Biochemist: The site on this Rhodobacterales succinate dehydrogenase is largely helical, with aromatic and aliphatic side chains set among charged ones. How does a nanobody cover the greasy parts without burying an unpaired charge?

Target: MLRALAIGLTAVSLSGCVTDGIVQDTSREAAKRVVTPIVVDKFPGGNTEAYSNCIIDNATTDEIFSLAKAAVTGVDQSTVNTVVTISTRGDTLKCFLKAELGSVTG

Starting nanobody: QVQLVESGGGLVQAGGSLTLSCVASGRAFSILPIGWFRQAPGKEREFVAAINRLLGKTNYADSVKGRFTISRDDAKNTVYLQMNSLKPEETAVYYCAAFATGDDYYSADIVDYWGQGTQVTVSS

The predicted pose of the binder on its target:
Amino acid sequence: MLRALAIGLTAVSLSGCVTDGIVQDTSREAAKRVVTPIVVDKFPGGNTEAYSNCIIDNATTDEIFSLAKAAVTGVDQSTVNTVVTISTRGDTLKCFLKAELGSVTG
Amino acid sequence: QVQLVESGGGLVQAGGSLTLSCVASGRAFSILPIGWFRQAPGKEREFVAAINRLLGKTNYADSVKGRFTISRDDAKNTVYLQMNSLKPEETAVYYCAAFATGDDYYSADIVDYWGQGTQVTVSS
Repeated sequence: MLRALAIGLTAVSLSGCVTDGIVQDTSREAAKRVVTPIVVDKFPGGNTEAYSNCIIDNATTDEIFSLAKAAVTGVDQSTVNTVVTISTRGDTLKCFLKAELGSVTG
Repeated sequence: QVQLVESGGGLVQAGGSLTLSCVASGRAFSILPIGWFRQAPGKEREFVAAINRLLGKTNYADSVKGRFTISRDDAKNTVYLQMNSLKPEETAVYYCAAFATGDDYYSADIVDYWGQGTQVTVSS
């Protein structure tokens, strides 16, 4: 009863100090699954893995959750707009450029 | 590596028109905003126009709005600057530029890549 609920909470991980990091990591992987096909479409021939990582790394927490939600609810135009918004940030553009220049230099 | 090559500069009469081209190499064409700056004799480089493919936005300096048009041809990796109603004070070296910025503010300090420049001379 209450013992089983307490064990379940412990197994899911208690909460406050760990939950934010765990929820973000899970949400980042779900967000990345959403972002990757959009990157293929918007950047044909680009370094898809690196660009997806660049986008995830430069997204705000709210954007990560929004993208992760689209893994369940489905991708729509607002999802694509979110990816474009992140992709046009200066830090994201620099990340893309590093991926392109780094792959050439090896 | 990113290379930007300008062409189309020359001598034109005041009131005339000229089209500049910038061929961009590599994936910088597909990911970075690309634009134009100009440098008149004795002056600093000043922003003219930029185009951002991902946002679908163009930006113009106030002094050229309504007379200049920036566009792109993705098949040729080329950005064009159509300059109409040219004035003698627009005599300058025009530089193609590429930027890693998400802002609408374009200054020479934020340019990551410059072309070699093409001279435009507008005579009276």

Structural biologist: It relies on its three binding loops, CDR1 to CDR3, numbered here sequentially along the chain. Every structure and change in binding we discuss is computed, not measured.

Biochemist: Take aspartate in place of the binder's Tyr105, a CDR3 residue with no steady target contact.

Structural biologist: The variant ranks level with the start and is not kept. Aspartate makes no lasting contact either, which probably explains the tolerance. Elsewhere, binder Arg27 gains a hydrogen bond to the backbone of target Pro44 and binder Leu32 meets target Leu97, with no net benefit.

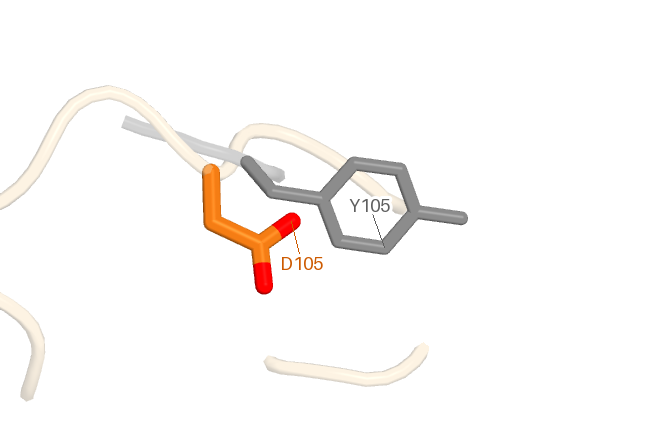
Aspartate in place of Tyr105, with the old side chain gray and the new one orange; target residues, blue in other close-ups, are too distant to appear. The close-ups each come from a single predicted structure, whose polar contacts are dashed; the text counts only contacts that most of the models share.

Biochemist: What about phenylalanine in place of both Ile31 and Leu32, in CDR1? Ile31 rests against the target's Tyr51 and Phe96, while Leu32 grazes its Leu93.

Structural biologist: That ranks lower, and no reliable binding arrangement emerges. Two rings may crowd the hydrophobic patch, though I can't separate their effects.

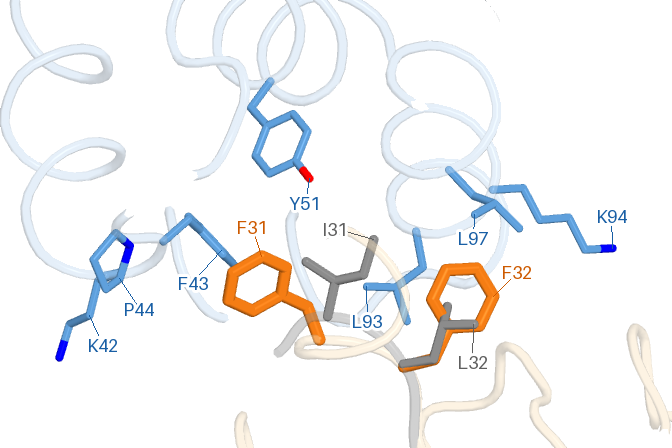
Phenylalanine in place of Ile31 and Leu32, with target Phe43, Tyr51, Leu93 and Leu97.

Biochemist: And tryptophan in place of Phe99, which only brushes target Leu93 from CDR3?

Structural biologist: Predicted binding is essentially unchanged, so the start stays. The larger ring still only skims Leu93, apparently adding little buried surface, although binder Ile31 and Leu32 now reach target Leu97.

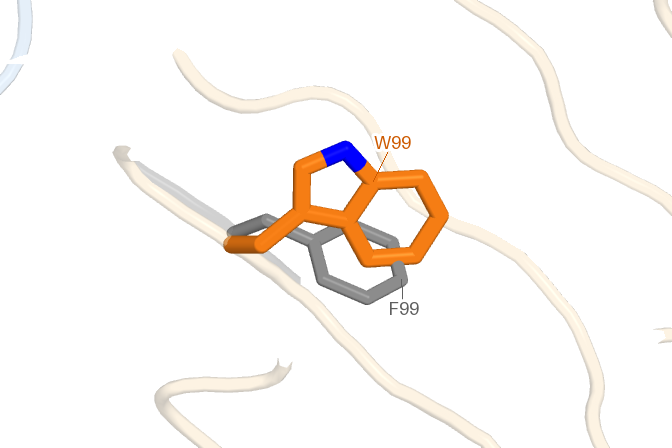
Tryptophan in place of Phe99, with no target residue near enough to draw.

Biochemist: Suppose CDR3 has valine in place of Ala100, which sits against target Lys94, and aspartate in place of Ile110, which has no steady contact.

Structural biologist: The ranking hardly moves, and neither is kept. Valine touches target Leu93, Lys94 and Leu97, binder Leu32 also meets Leu97, and the aspartate finds no partner. There seems to be room for valine, but the extra contact brings the pair no advantage.

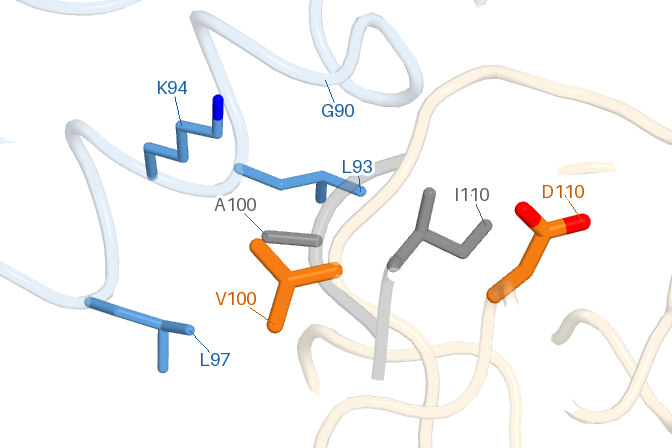
Valine in place of Ala100 and aspartate in place of Ile110, with target Leu93, Lys94 and Leu97.

Biochemist: Then glutamate in place of that same Ala100, with valine in place of Thr101, which lightly touches the target's Thr88, Gly90 and Leu93?

Structural biologist: Together they are predicted to diminish binding sharply, leaving no dependable model of the complex. Despite the nearby lysine, glutamate may lose water beside the target's leucines without forming a salt bridge. Losing the threonine hydroxyl could also matter.

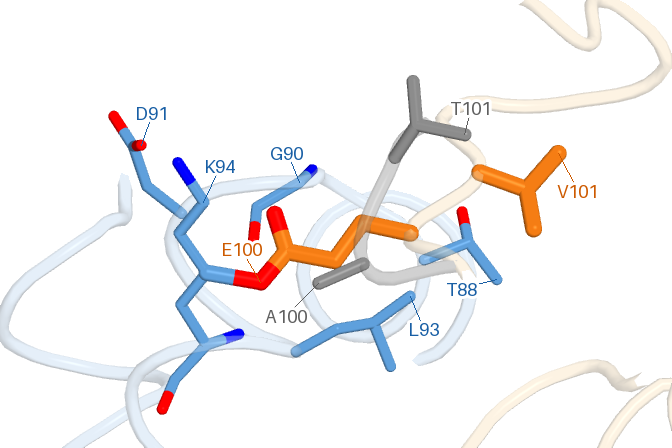
Glutamate in place of Ala100 and valine in place of Thr101, with target Thr88, Gly90, Asp91, Leu93 and Lys94.

Biochemist: Binder Arg27, in CDR1, hydrogen-bonds to the backbone of target Gly45 and forms a salt bridge with target Glu100. Binder Tyr113, in CDR3, lies on target Leu97. What of leucine in place of Arg27 and arginine in place of Tyr113?

Structural biologist: This variant ranks much lower, and its placement is uncertain. Leucine cannot make arginine's polar bonds, while the other edit trades a ring for a charge beside a hydrophobic residue. Either could contribute.

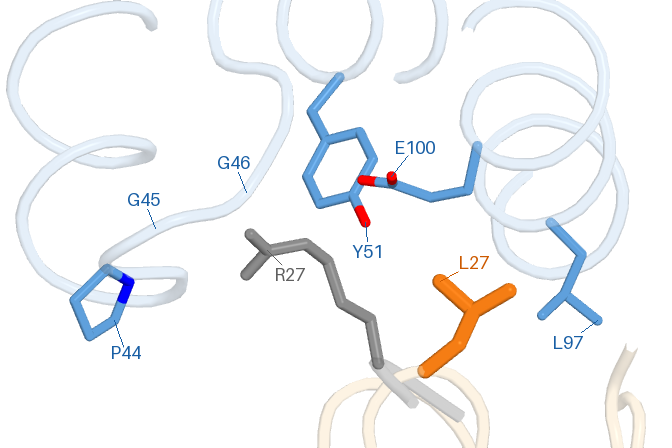
Leucine in place of Arg27, with target Pro44, Gly45, Leu97 and Glu100.

Biochemist: How does aspartate in place of Ile31 fare alone, given the isoleucine's contacts with target Tyr51 and Phe96?

Structural biologist: It is predicted to diminish binding, and the complex can't be modelled with confidence. This single edit suggests that a short, charged side chain is a poor substitute for hydrocarbon against those rings.

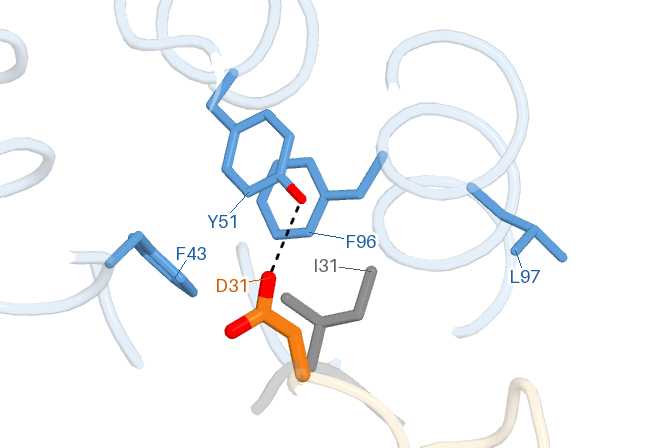
Aspartate in place of Ile31, with target Phe43, Tyr51, Phe96 and Leu97.

Biochemist: Consider threonine in place of Arg27, the partner of target Gly45 and Glu100, plus glycine in place of Leu55, which leans on target Thr88 from CDR2.

Structural biologist: The pair ranks lower, with no trustworthy arrangement to inspect. Threonine may lack the reach needed at 27, and glycine may loosen CDR2.

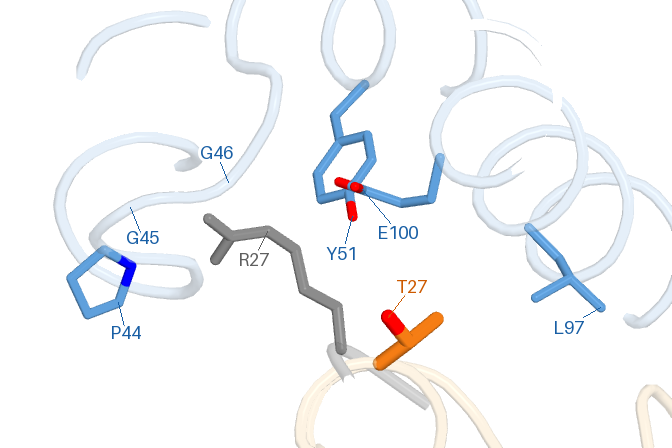
Threonine in place of Arg27, with target Gly45, Gly46, Leu97 and Glu100.

Biochemist: Within CDR2, what about glutamine in place of Asn52, which grazes target Thr88, and threonine in place of Leu55, which presses on it?

Structural biologist: That ranks higher and becomes the best design so far, so both edits carry forward. Gln52 still just touches Thr88, and Thr55 now brushes target Val84. These faint contacts don't explain the gain or show which edit supplies it.

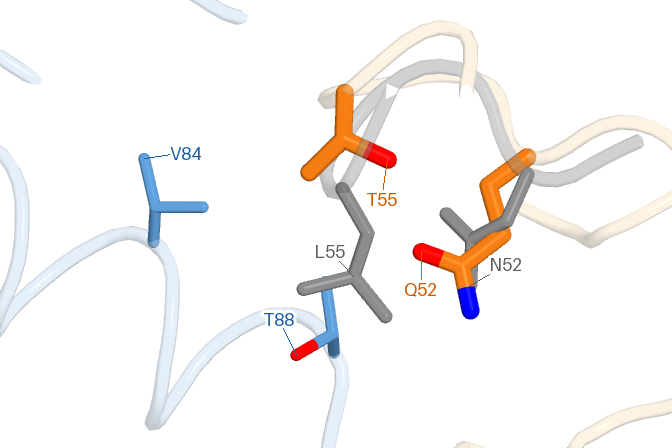
Glutamine in place of Asn52 and threonine in place of Leu55, with target Val84 and Thr88.

Biochemist: On that design, take serine in place of both Gly102 and Tyr113. The glycine skims the target's Thr88, Arg89, Gly90 and Leu93, and the tyrosine covers its Leu97.

Structural biologist: It ranks far below the best design so far, and no convincing complex forms in the prediction. Position 102 may have no room for a side chain, or Leu97 may need its aromatic cover.

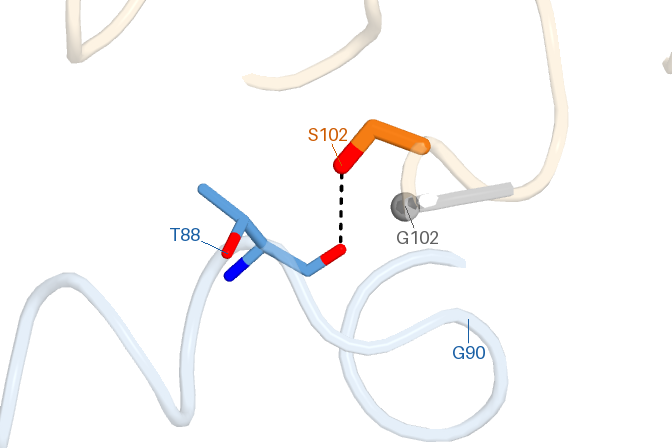
Serine in place of Gly102, with target Thr88 and Gly90.

Biochemist: What happens with valine in place of Ile31 and serine in place of Leu32? Here Ile31 contacts target Tyr51 and Phe96, and Leu32 contacts target Leu97.

Structural biologist: Predicted binding diminishes greatly, and the binder's position is unresolved. Both edits remove hydrocarbon, plausibly leaving the patch underfilled.

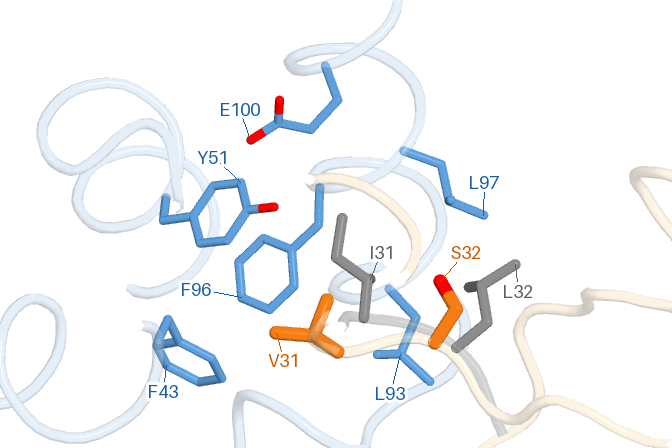
Valine in place of Ile31 and serine in place of Leu32, with target Tyr51, Phe96 and Leu97.

Biochemist: Arg27 now bonds to the backbone of target Pro44 and lies against target Glu100. How about proline in place of Arg27, with threonine in place of Ile31, beside the same two target rings?

Structural biologist: The variant ranks lower. Proline still touches Glu100 but loses the hydrogen bond, and threonine still meets Tyr51 and Phe96. Keeping those neighbors is evidently not enough, perhaps because both replacements offer less surface.

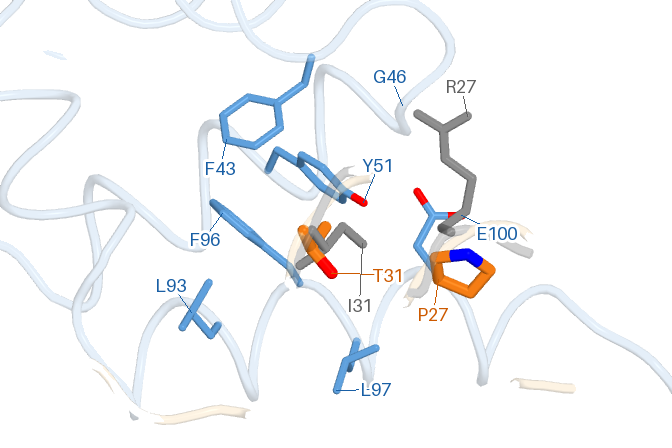
Proline in place of Arg27 and threonine in place of Ile31, with target Tyr51, Phe96 and Glu100.

Biochemist: And phenylalanine in place of Ile31, still on target Tyr51 and Phe96, combined with valine in place of Ala100, now against target Leu93 and Lys94?

Structural biologist: This is predicted to diminish binding. Yet the ring adds target Phe43, Leu97 and Glu100 to its contacts, and valine keeps alanine's partners. Valine was tolerated in an earlier pairing, so I suspect the ring fits awkwardly, though neither edit is isolated.

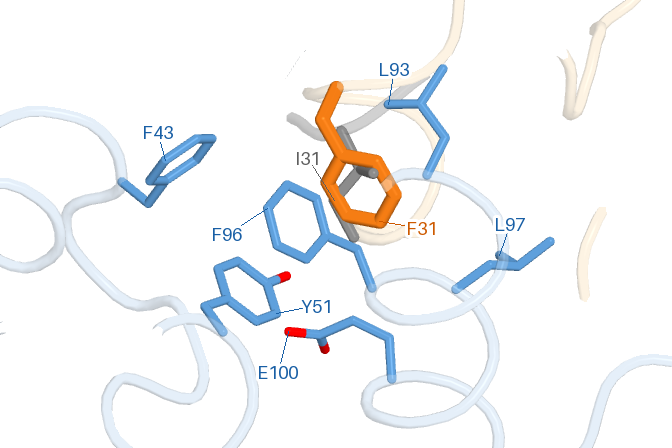
Phenylalanine in place of Ile31, with target Phe43, Tyr51, Phe96, Leu97 and Glu100.

Biochemist: Ser30, in CDR1, makes only glancing contact with target Phe43. What does leucine in place of Ser30 do?

Structural biologist: It is predicted to boost binding and joins the best design so far. Leucine settles against Phe43, and binder Ile31 gains contact with target Phe43 and Leu97. The likely reason is that a larger nonpolar side chain shields the ring from water and helps seat its neighbor.

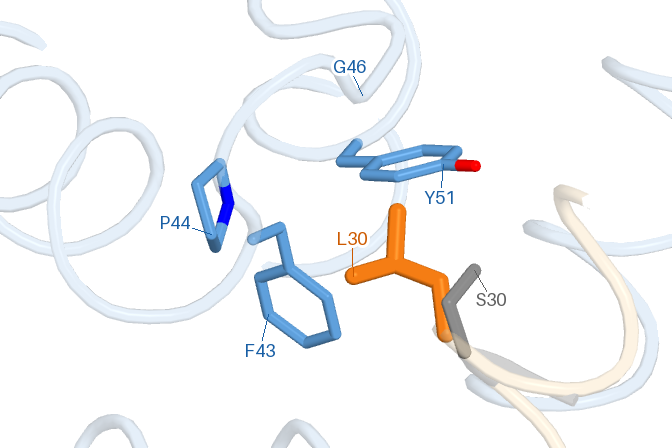
Leucine in place of Ser30, with target Phe43, Pro44 and Tyr51.

Biochemist: Take aspartate in place of that Leu30, on target Phe43, and lysine in place of Arg53, which hydrogen-bonds from CDR2 to the backbone of target Lys42.

Structural biologist: The ranking falls a long way. Aspartate hardly reaches Phe43, and lysine holds no steady contact. Binder Ile31 also loses Phe43, and binder Arg27 loses its bond to target Gly45. Weaker hydrophobic packing and the missing arginine bond at 53 may both contribute.

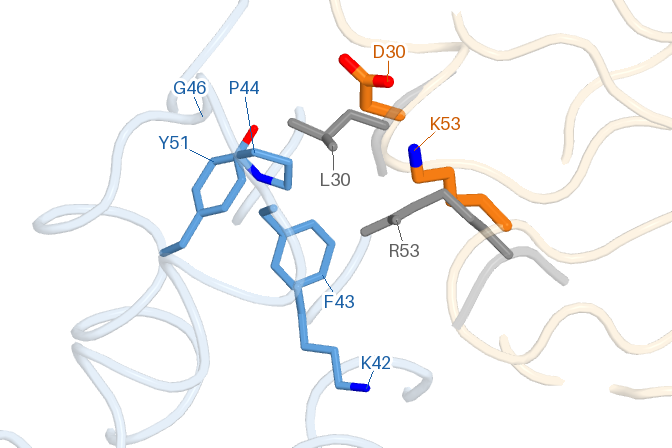
Aspartate in place of Leu30 and lysine in place of Arg53, with target Lys42 and Phe43.

Biochemist: What about tyrosine in place of Arg27 and threonine in place of Ala28? The arginine bonds to target Gly45's backbone, touches Gly46 and pairs with Glu100, while the alanine has no steady contact.

Structural biologist: This variant ranks higher, and both edits are kept. Tyrosine lies against target Leu97 and Glu100, while Thr28 has no lasting partner. The salt bridge is therefore dispensable here. A broad ring may compensate in a way smaller replacements could not, though Thr28 could help by shaping the loop.

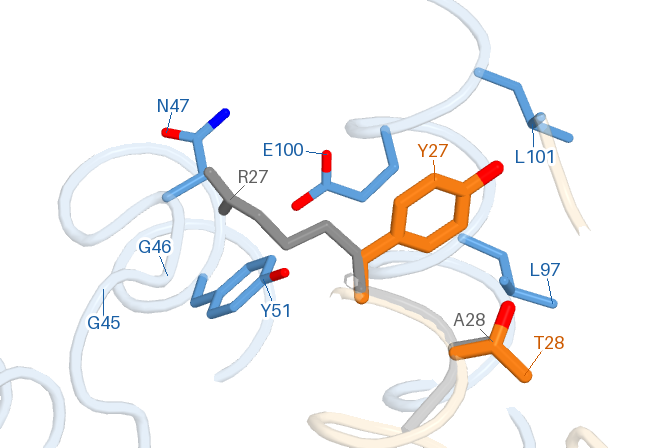
Tyrosine in place of Arg27 and threonine in place of Ala28, with target Gly45, Gly46, Leu97 and Glu100.

Biochemist: Which design is best overall?

Structural biologist: The one carrying Tyr27, Thr28, Leu30, Gln52 and Thr55. It ranks far higher than the start, and its interface is predicted with confidence.

Final nanobody: QVQLVESGGGLVQAGGSLTLSCVASGYTFLILPIGWFRQAPGKEREFVAAIQRLTGKTNYADSVKGRFTISRDDAKNTVYLQMNSLKPEETAVYYCAAFATGDDYYSADIVDYWGQGTQVTVSS

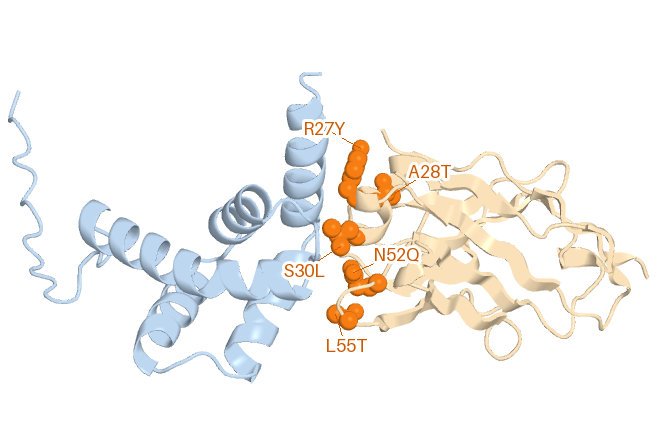
The final complex, with the target pale blue, the binder pale orange and the side chains that differ from the start as orange spheres.

Biochemist: So what does this target want from a binder?

Structural biologist: The predictions favor a well-fitted hydrophobic CDR1. Binder Leu30 covers target Phe43, and Ile31 lies among the target's Phe43, Tyr51, Phe96 and Leu97. Binder Tyr27 and Leu32 also meet Leu97, and Pro33 meets target Leu93. In CDR2, the favored design has Arg53 bonding to target Lys42's backbone, Leu54 against target Phe43 and Thr88, and Gln52 against Thr88. In CDR3, it keeps a small nonpolar residue at 100 against target Leu93 and Lys94, glycine at 102, and Tyr113 over target Leu97.

The predictions disfavor charge at binder position 31, and probably at 30, 100 and 113. They also argue against shrinking or enlarging Ile31, or stripping the ring from 113, although most of that evidence comes from paired edits. The clearest single gain comes from placing an aliphatic side chain against a target ring that was poorly covered.